# Predicted Effects of Side-Chain Replacements in a Minibinder Against a Sigma Factor 70 Region 4 Domain

The surface covered by the binder is a largely greasy strip on a helical target, edged with charged residues. The target is an RNA polymerase sigma factor 70 region 4 type 2 domain-containing protein from Sphingobium, and the binder is a minibinder of 94 residues. All structures and binding effects reported here were computed; none were measured.

Target sequence: MTRVTLSPSDRERLRAALAQLPPLSRIVYLLHARDGRGFAEIAFLIGEDIHAVEIHLARALEQLLSALDGGADP

Starting binder sequence: MSERAFFFFSLIIFSILSNSKDLEYVFKILLSVLKKNSSSKIALRAYRLVEELYEEYKKRNGKDFYKEIKEKLKEEMREEYSDEDYKEFLEILD

Folding the sequences together gives this model.
Amino acid sequence: MTRVTLSPSDRERLRAALAQLPPLSRIVYLLHARDGRGFAEIAFLIGEDIHAVEIHLARALEQLLSALDGGADP
Amino acid sequence: MSERAFFFFSLIIFSILSNSKDLEYVFKILLSVLKKNSSSKIALRAYRLVEELYEEYKKRNGKDFYKEIKEKLKEEMREEYSDEDYKEFLEILD
């Protein structure tokens, strides 16, 4: 009886979820989580205010949660 | 419910919290998103974790908070994921 190995599907799910994010939400998420940039710096880079940065990040997190939970939004 | 999915989502939460200099904004966003999606069992579990971390953040004025997050998350992840899994997660962000 062979054990089931860890599937690469988790990596594909995360990459697919990131790729399906709206472009600006994906950019905001990556600038913050990967590059460690503060919200004020991100706002400057994308030409919007901090409230817009908050909205983009919230949108990214919500879609990532949905994708990882296994519930697809049509 | 997949515990693997929860650990992947907690890695996302951890990366934001450990890298952020805007922790008050990040906590507000996380709690709002997780509360809004509370029909998900993963979101409920994550909400409780983030709520506990936020209470610790407020108590400690942010000092030593990054260390506490790292230790708590490593403790939860050691049973299912290795350091190789965390390195793989970071590569996906690239």

In the starting model, binder helix 1 lay along target residues Y29, L61, L64, L65 and L68, with R4 in a salt bridge to target D10. Helix 2 covered target F39, E54, L57, A58, L61, E62 and L65, and its K36 paired with E62. Helix 5 sat over target R11 and L14. In the loop between helices 1 and 2, binder D22 made a hydrogen bond to the backbone of target F39. Each design below was compared with the baseline, meaning the best design so far.

1. The first design carried D to L at position 85, in binder helix 5. D85 had no steady contact with the target. Predicted affinity rose, and the replacement was carried into the baseline. L85 now rested against target V4, T5 and L6, probably because a greasy side chain suits this patch better than a charged one.

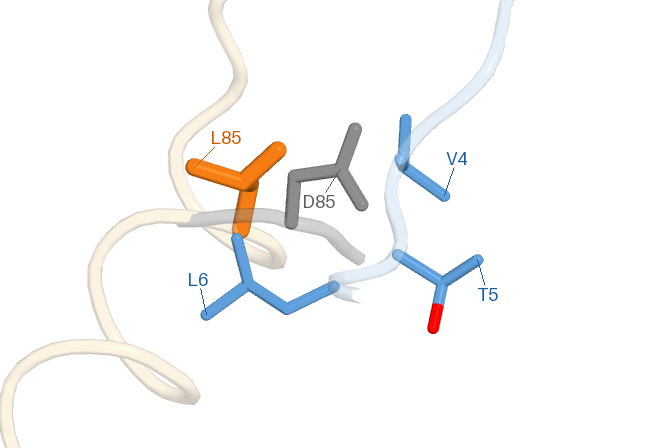
Close-up of D85L, with the old side chain in gray, the new one in orange and target residues V4, T5 and L6 in blue. The close-ups each come from a single predicted structure, whose polar contacts are dashed; the text counts only contacts that most of the models share.

2. The next design tested I to R at position 29, in helix 2, where I29 lay against target F39, E54 and A58. The replacement was predicted to destabilize the complex, and the baseline was kept. R29 touched only E54. Binder Y25 gained a hydrogen bond to E54, but D22 lost its packing against G38 and F39. A likely reason is that a long, charged side chain is a poor substitute for a greasy one beside F39 and A58.

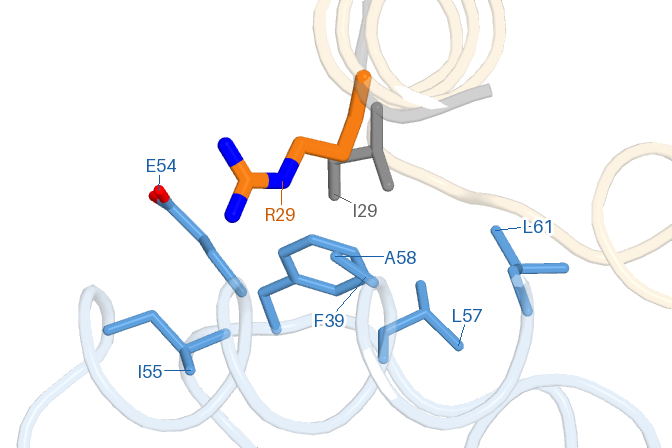
Close-up of I29R with target residues F39, E54, I55, L57, A58 and L61.

3. This design combined V to F at position 33, in helix 2, with E to Q at position 80, in a loop. V33 touched target A58, L61 and E62, while E80 only grazed R3. Computed binding went down, so the baseline stood. F33 reached L61, E62 and L65 but lost A58, and Q80 met V4. Nearby, Y25 gained a hydrogen bond to E54, while D22, I29 and L30 lost contacts with F39, A58 and L61 respectively. The larger ring may have crowded its neighbors, although the pair does not show which replacement was responsible.

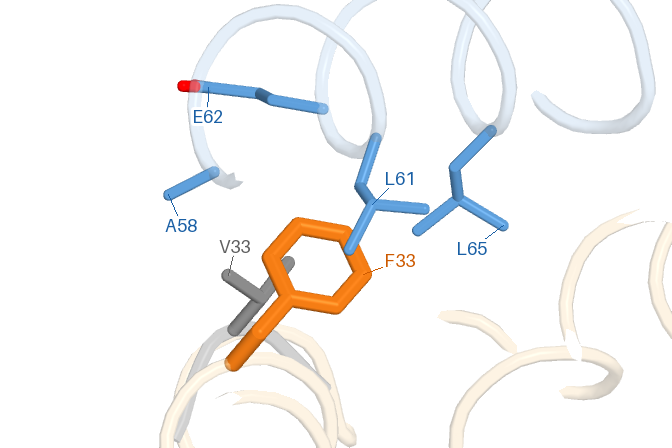
Close-up of V33F with target residues A58, L61, E62 and L65.

4. Two replacements were made together: F to Y at position 9, in helix 1, and D to L at position 22, in the loop after it. F9 lay against target L65 and L68; D22 touched G38 and F39 and held the F39 backbone through a hydrogen bond. The modelled interaction became far weaker, and the baseline was unchanged. The binder no longer settled into a reliable position, so there were no new contacts to interpret. Leucine cannot replace the side-chain hydrogen bond of D22, which may have contributed, but the effects of the two replacements cannot be separated.

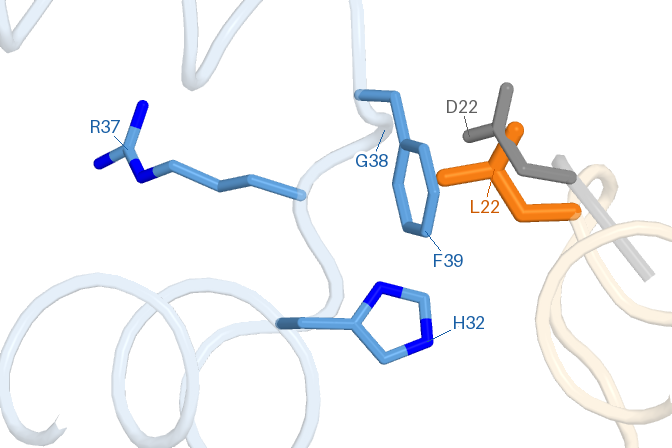
Close-up of D22L, with the variant laid onto the earlier design's pose, and target residues H32, R37, G38 and F39.

5. Helix 5 received L to V at position 85 and I to A at position 92. L85 touched target V4, T5 and L6, and I92 touched R11, L14 and R15. Predicted affinity was about the same, and the baseline was retained. V85 kept all three of its neighbors. A92 made only slight contact with L14 and R15, while binder L93 gained contact with L14. That gain may have offset some of the lost surface.

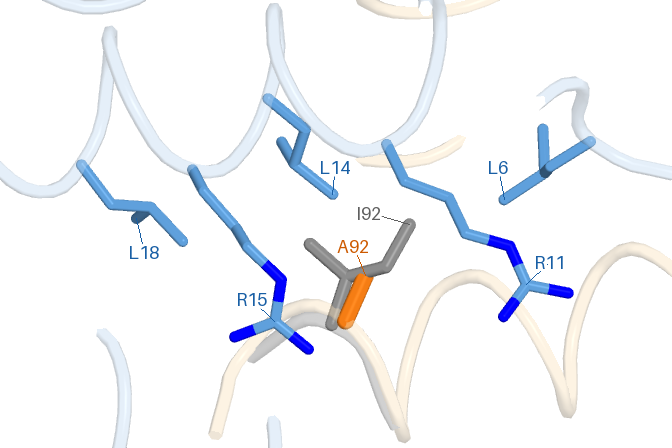
Close-up of I92A with target residues L6, R11, L14, R15 and L18.

6. D to F at position 22 was paired with E to W at position 88, in helix 5. D22 had the loop contacts described above. E88 touched target T5, made a hydrogen bond to the backbone of L6 and formed a salt bridge with R11. The pair was computed to be strongly unfavorable, and the baseline remained in place. Again the model gave no dependable placement. Both replacements removed an acidic side chain that had been making polar contacts, a plausible cause, but the design does not reveal their separate shares.

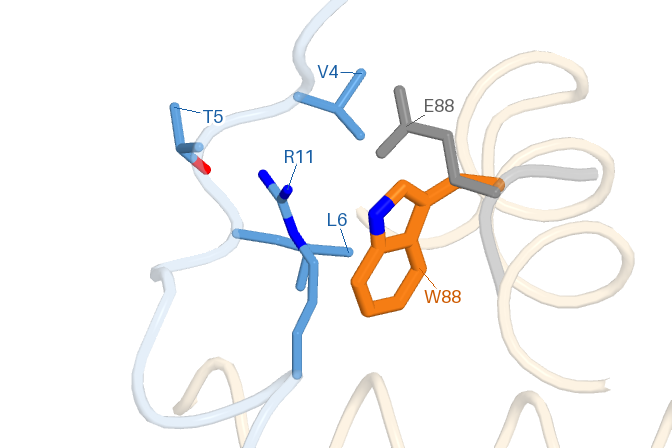
Close-up of E88W with target residues V4, T5, L6 and R11.

7. At position 88 alone, E was changed to D. E88 had contacts with target T5, L6 and R11, as before. Computed binding was essentially unchanged, so the baseline was not replaced. D88 kept the hydrogen bond to the L6 backbone and the salt bridge with R11, and it touched L6 rather than T5. The preserved negative charge probably explains the small effect.

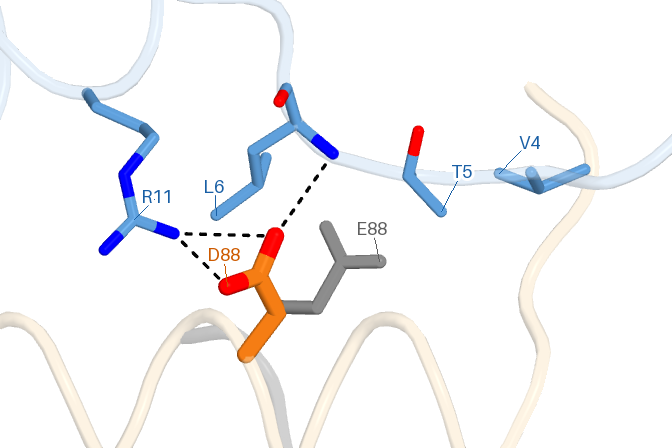
Close-up of E88D with target residues V4, T5, L6 and R11.

8. The replacement here was E to A at position 76, in helix 4. E76 had no steady contact with the target. The modelled interaction was neither clearly stronger nor clearly weaker, and the baseline was kept. A76 did not touch the target either, which fits the flat result.

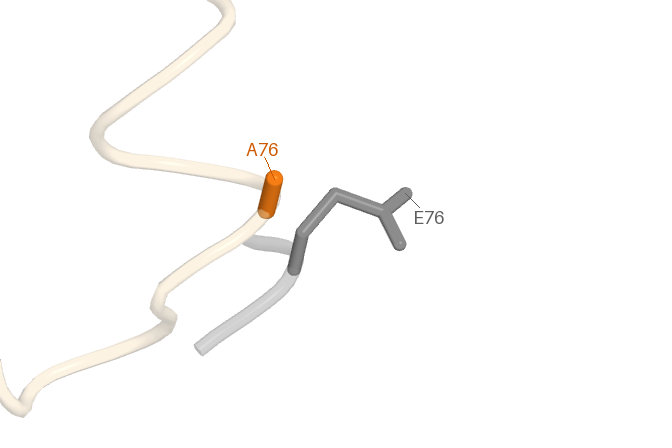
Close-up of E76A, where no target residue is close enough to be drawn.

9. I to W was tried at position 16, in helix 1. I16 touched target Y29, H32 and L61, and its backbone made a hydrogen bond to H32. The replacement was computed to be unfavorable, and the baseline stayed as it was. W16 met Y29, L57 and L61 but lost both the packing and the hydrogen bond with H32. Binder F9 gained L61, while L93 lost Y29. The much larger side chain probably fitted this site less well.

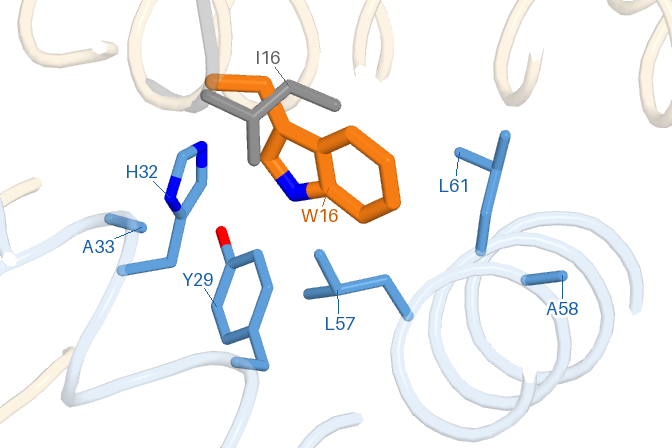
Close-up of I16W with target residues Y29, H32, A33, L57, A58 and L61.

10. This design joined F to Y at position 8, in helix 1, with L to M at position 90, in helix 5. F8 touched target L6, D10, L14 and L68; L90 made only slight contact with R34. Predicted affinity held about level, and the baseline was carried on unaltered. Y8 gained a hydrogen bond to D10 and contact with R13 but lost L6, and M90 lay more fully against R34. These added contacts brought no clear predicted benefit, and the model does not show why.

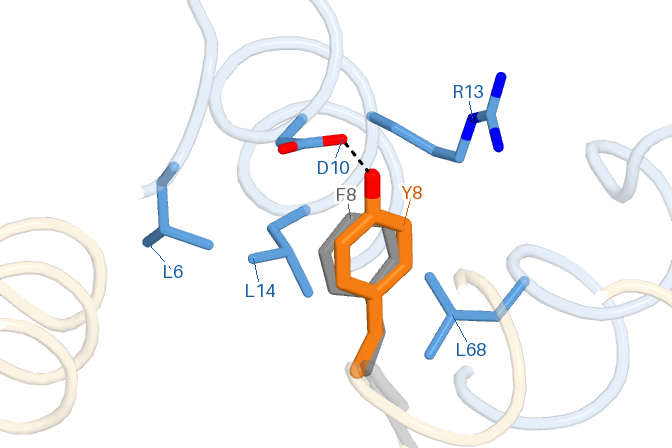
Close-up of F8Y with target residues L6, D10, R13, L14 and L68.

11. F to L at position 8 was combined with L to A at position 93, in the loop at the binder's end. F8 had the contacts just described, and L93 touched target L18, Y29, L30 and R34. The pair was predicted to stabilize the complex and became part of the baseline. L8 kept D10, L14 and L68. A93 lost all four of its packing contacts, though its backbone made a hydrogen bond to R26. Elsewhere, R4 gained packing against D10, and E88 against R11. The contacts do not fully explain the gain, and the two replacements cannot be credited separately.

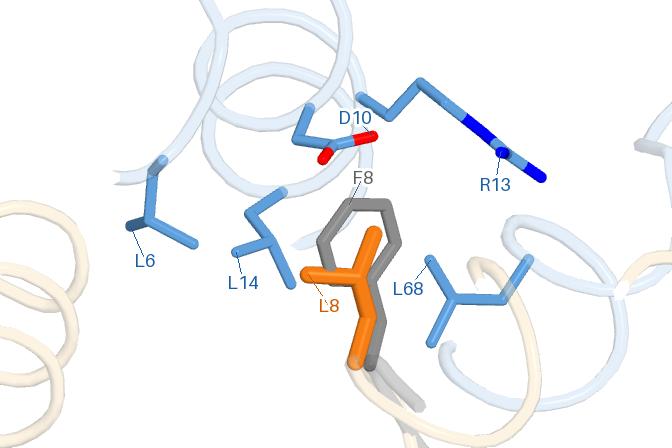
Close-up of F8L with target residues L6, D10, R13, L14 and L68.

12. At position 25, in helix 2, Y was changed to F. Y25 lay against target F39 and E54. Computed binding barely moved, and the baseline was left alone. F25 kept F39 but lost E54, and E88 lost its packing against R11. The tyrosine hydroxyl therefore seems to have added little here.

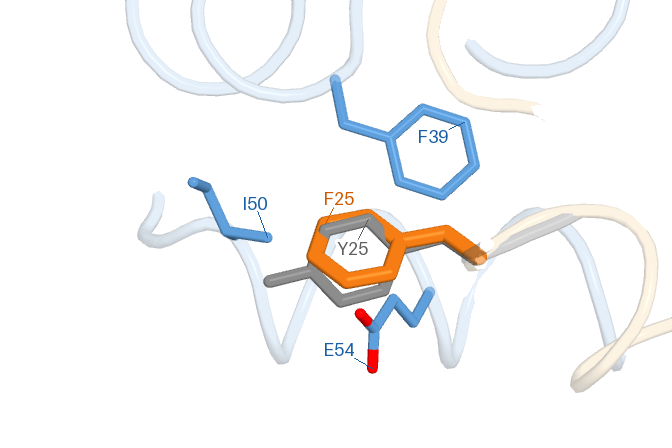
Close-up of Y25F with target residues F39, I50 and E54.

13. I to V was tested by itself at position 92, where I92 touched target R11, L14 and R15. The replacement was predicted to be neutral, and the baseline did not change. V92 kept all three contacts, although E88 again lost packing against R11. The similar greasy character of the two side chains is the likely reason.

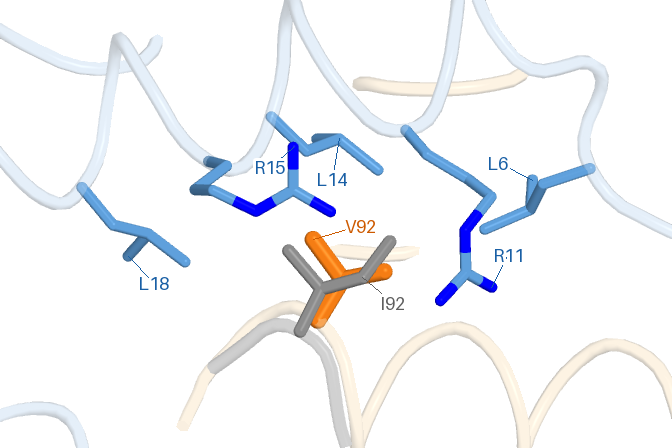
Close-up of I92V with target residues L6, R11, L14, R15 and L18.

14. The first residue of the binder was changed from M to N. M1, in a loop, made only slight contact with target D69. No clear change in predicted affinity followed, and the baseline was retained. N1 had no steady contact, and R4 lost packing against D10. The small part played by M1 probably accounts for the result.

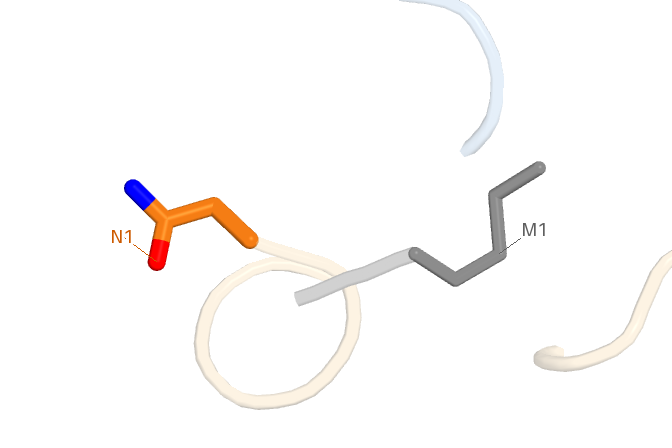
Close-up of M1N, with the old binder laid onto the new pose and no target residue close enough to be drawn.

15. N to S was introduced at position 19, in the loop between helices 1 and 2. N19 only grazed target G36. The modelled interaction stayed about as strong as before, so the baseline was kept. S19 lay against H32, while E88 lost packing against R11. Both residues are small and polar, which may be why the exchange was tolerated.

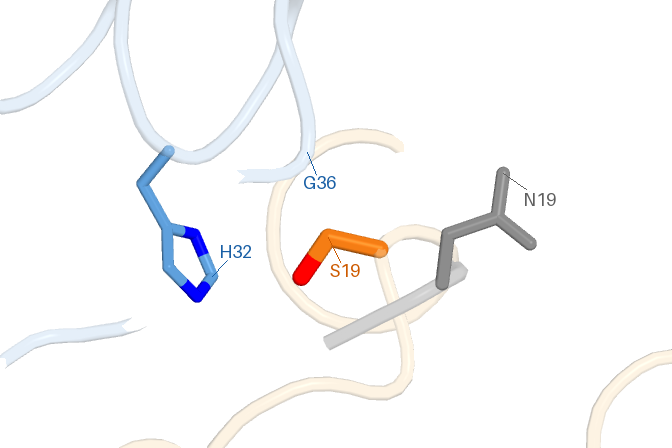
Close-up of N19S with target residues H32 and G36.

16. R was changed to K at position 4, in helix 1. R4 packed against target D10 and formed a salt bridge with it. Computed binding was much the same, and the baseline was not updated. K4 kept both interactions, as expected for another positively charged side chain.

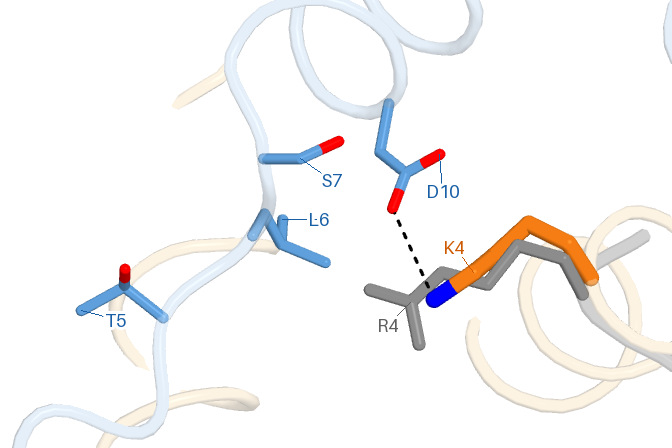
Close-up of R4K with target residues T5, L6, S7 and D10.

17. Position 33 was revisited with V to M alone. V33 touched target A58, L61 and E62. The replacement had no clear predicted effect, and the baseline remained. M33 kept L61 and E62 but lost A58, while N37 gained a hydrogen bond to E62 and I92 gained contact with L6. A flexible, greasy side chain appears acceptable here.

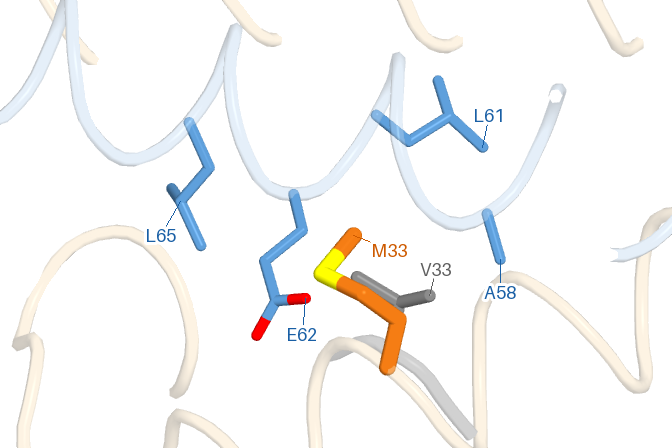
Close-up of V33M with target residues A58, L61, E62 and L65.

18. The last design placed T at position 25 instead of Y. Y25 touched target F39 and E54. The replacement was computed to be favorable and entered the baseline. T25 touched the same two residues, so the contacts do not explain the gain. They do suggest that a large aromatic ring was not needed.

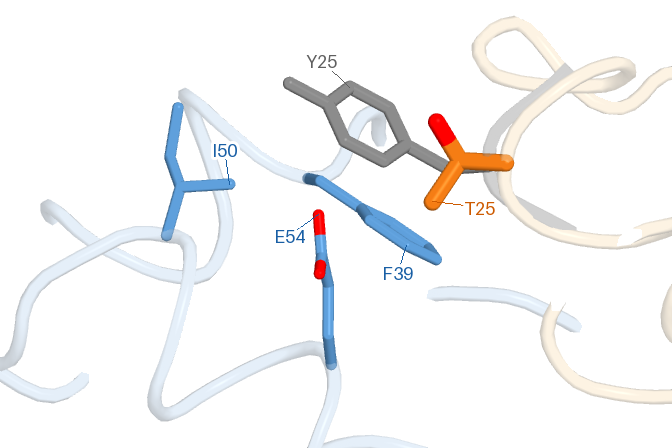
Close-up of Y25T with target residues F39, I50 and E54.

The final design combined D85L, F8L, L93A and Y25T. Its predicted affinity was far higher than that of the starting design, and its modelled interface was confident.

Final binder sequence: MSERAFFLFSLIIFSILSNSKDLETVFKILLSVLKKNSSSKIALRAYRLVEELYEEYKKRNGKDFYKEIKEKLKEEMREEYSDELYKEFLEIAD

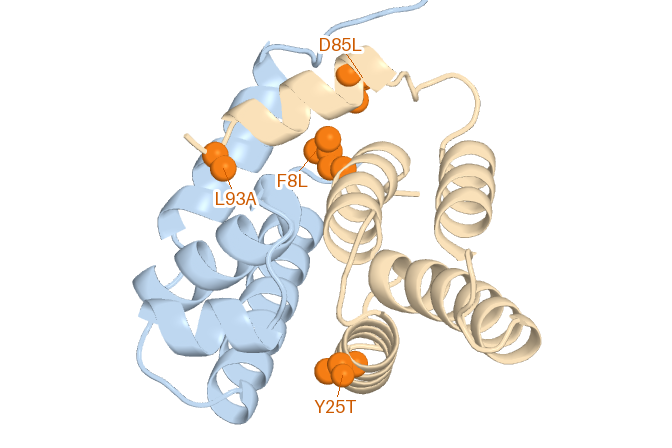
The whole final complex, with the target in pale blue, the binder in pale orange and the side chains that differ from the start as orange spheres.

**What this target wants from a binder**

The predictions favor a greasy core bordered by well-placed charges. In the final model, binder L8, F9, I12 and I16 on helix 1, together with V26, I29, L30 and V33 on helix 2, covered much of the target's greasy strip. Position 29 should stay greasy, since arginine was predicted to weaken binding. Position 16 favored isoleucine over tryptophan. Position 33 accepted valine or methionine; phenylalanine coincided with a loss, but alongside another replacement.

On helix 5, a greasy residue at position 85 suits target T5 and L6, and position 92 tolerated isoleucine or valine. Position 25 did best with threonine. Leucine at 8 and alanine at 93 were favorable as a pair, with their separate effects unknown.

Charge matters at the edges. Position 4 needs a positive side chain facing target D10, and position 88 a negative one facing R11. K36 paired with E62 but was never varied. Keeping D22 is the cautious choice: both designs that replaced it with a greasy residue were predicted to bind far worse, although each also carried a second replacement. The main things to avoid are charge within the greasy core, oversized side chains where the fit is close, and the loss of acidic residues that hold the target's backbone.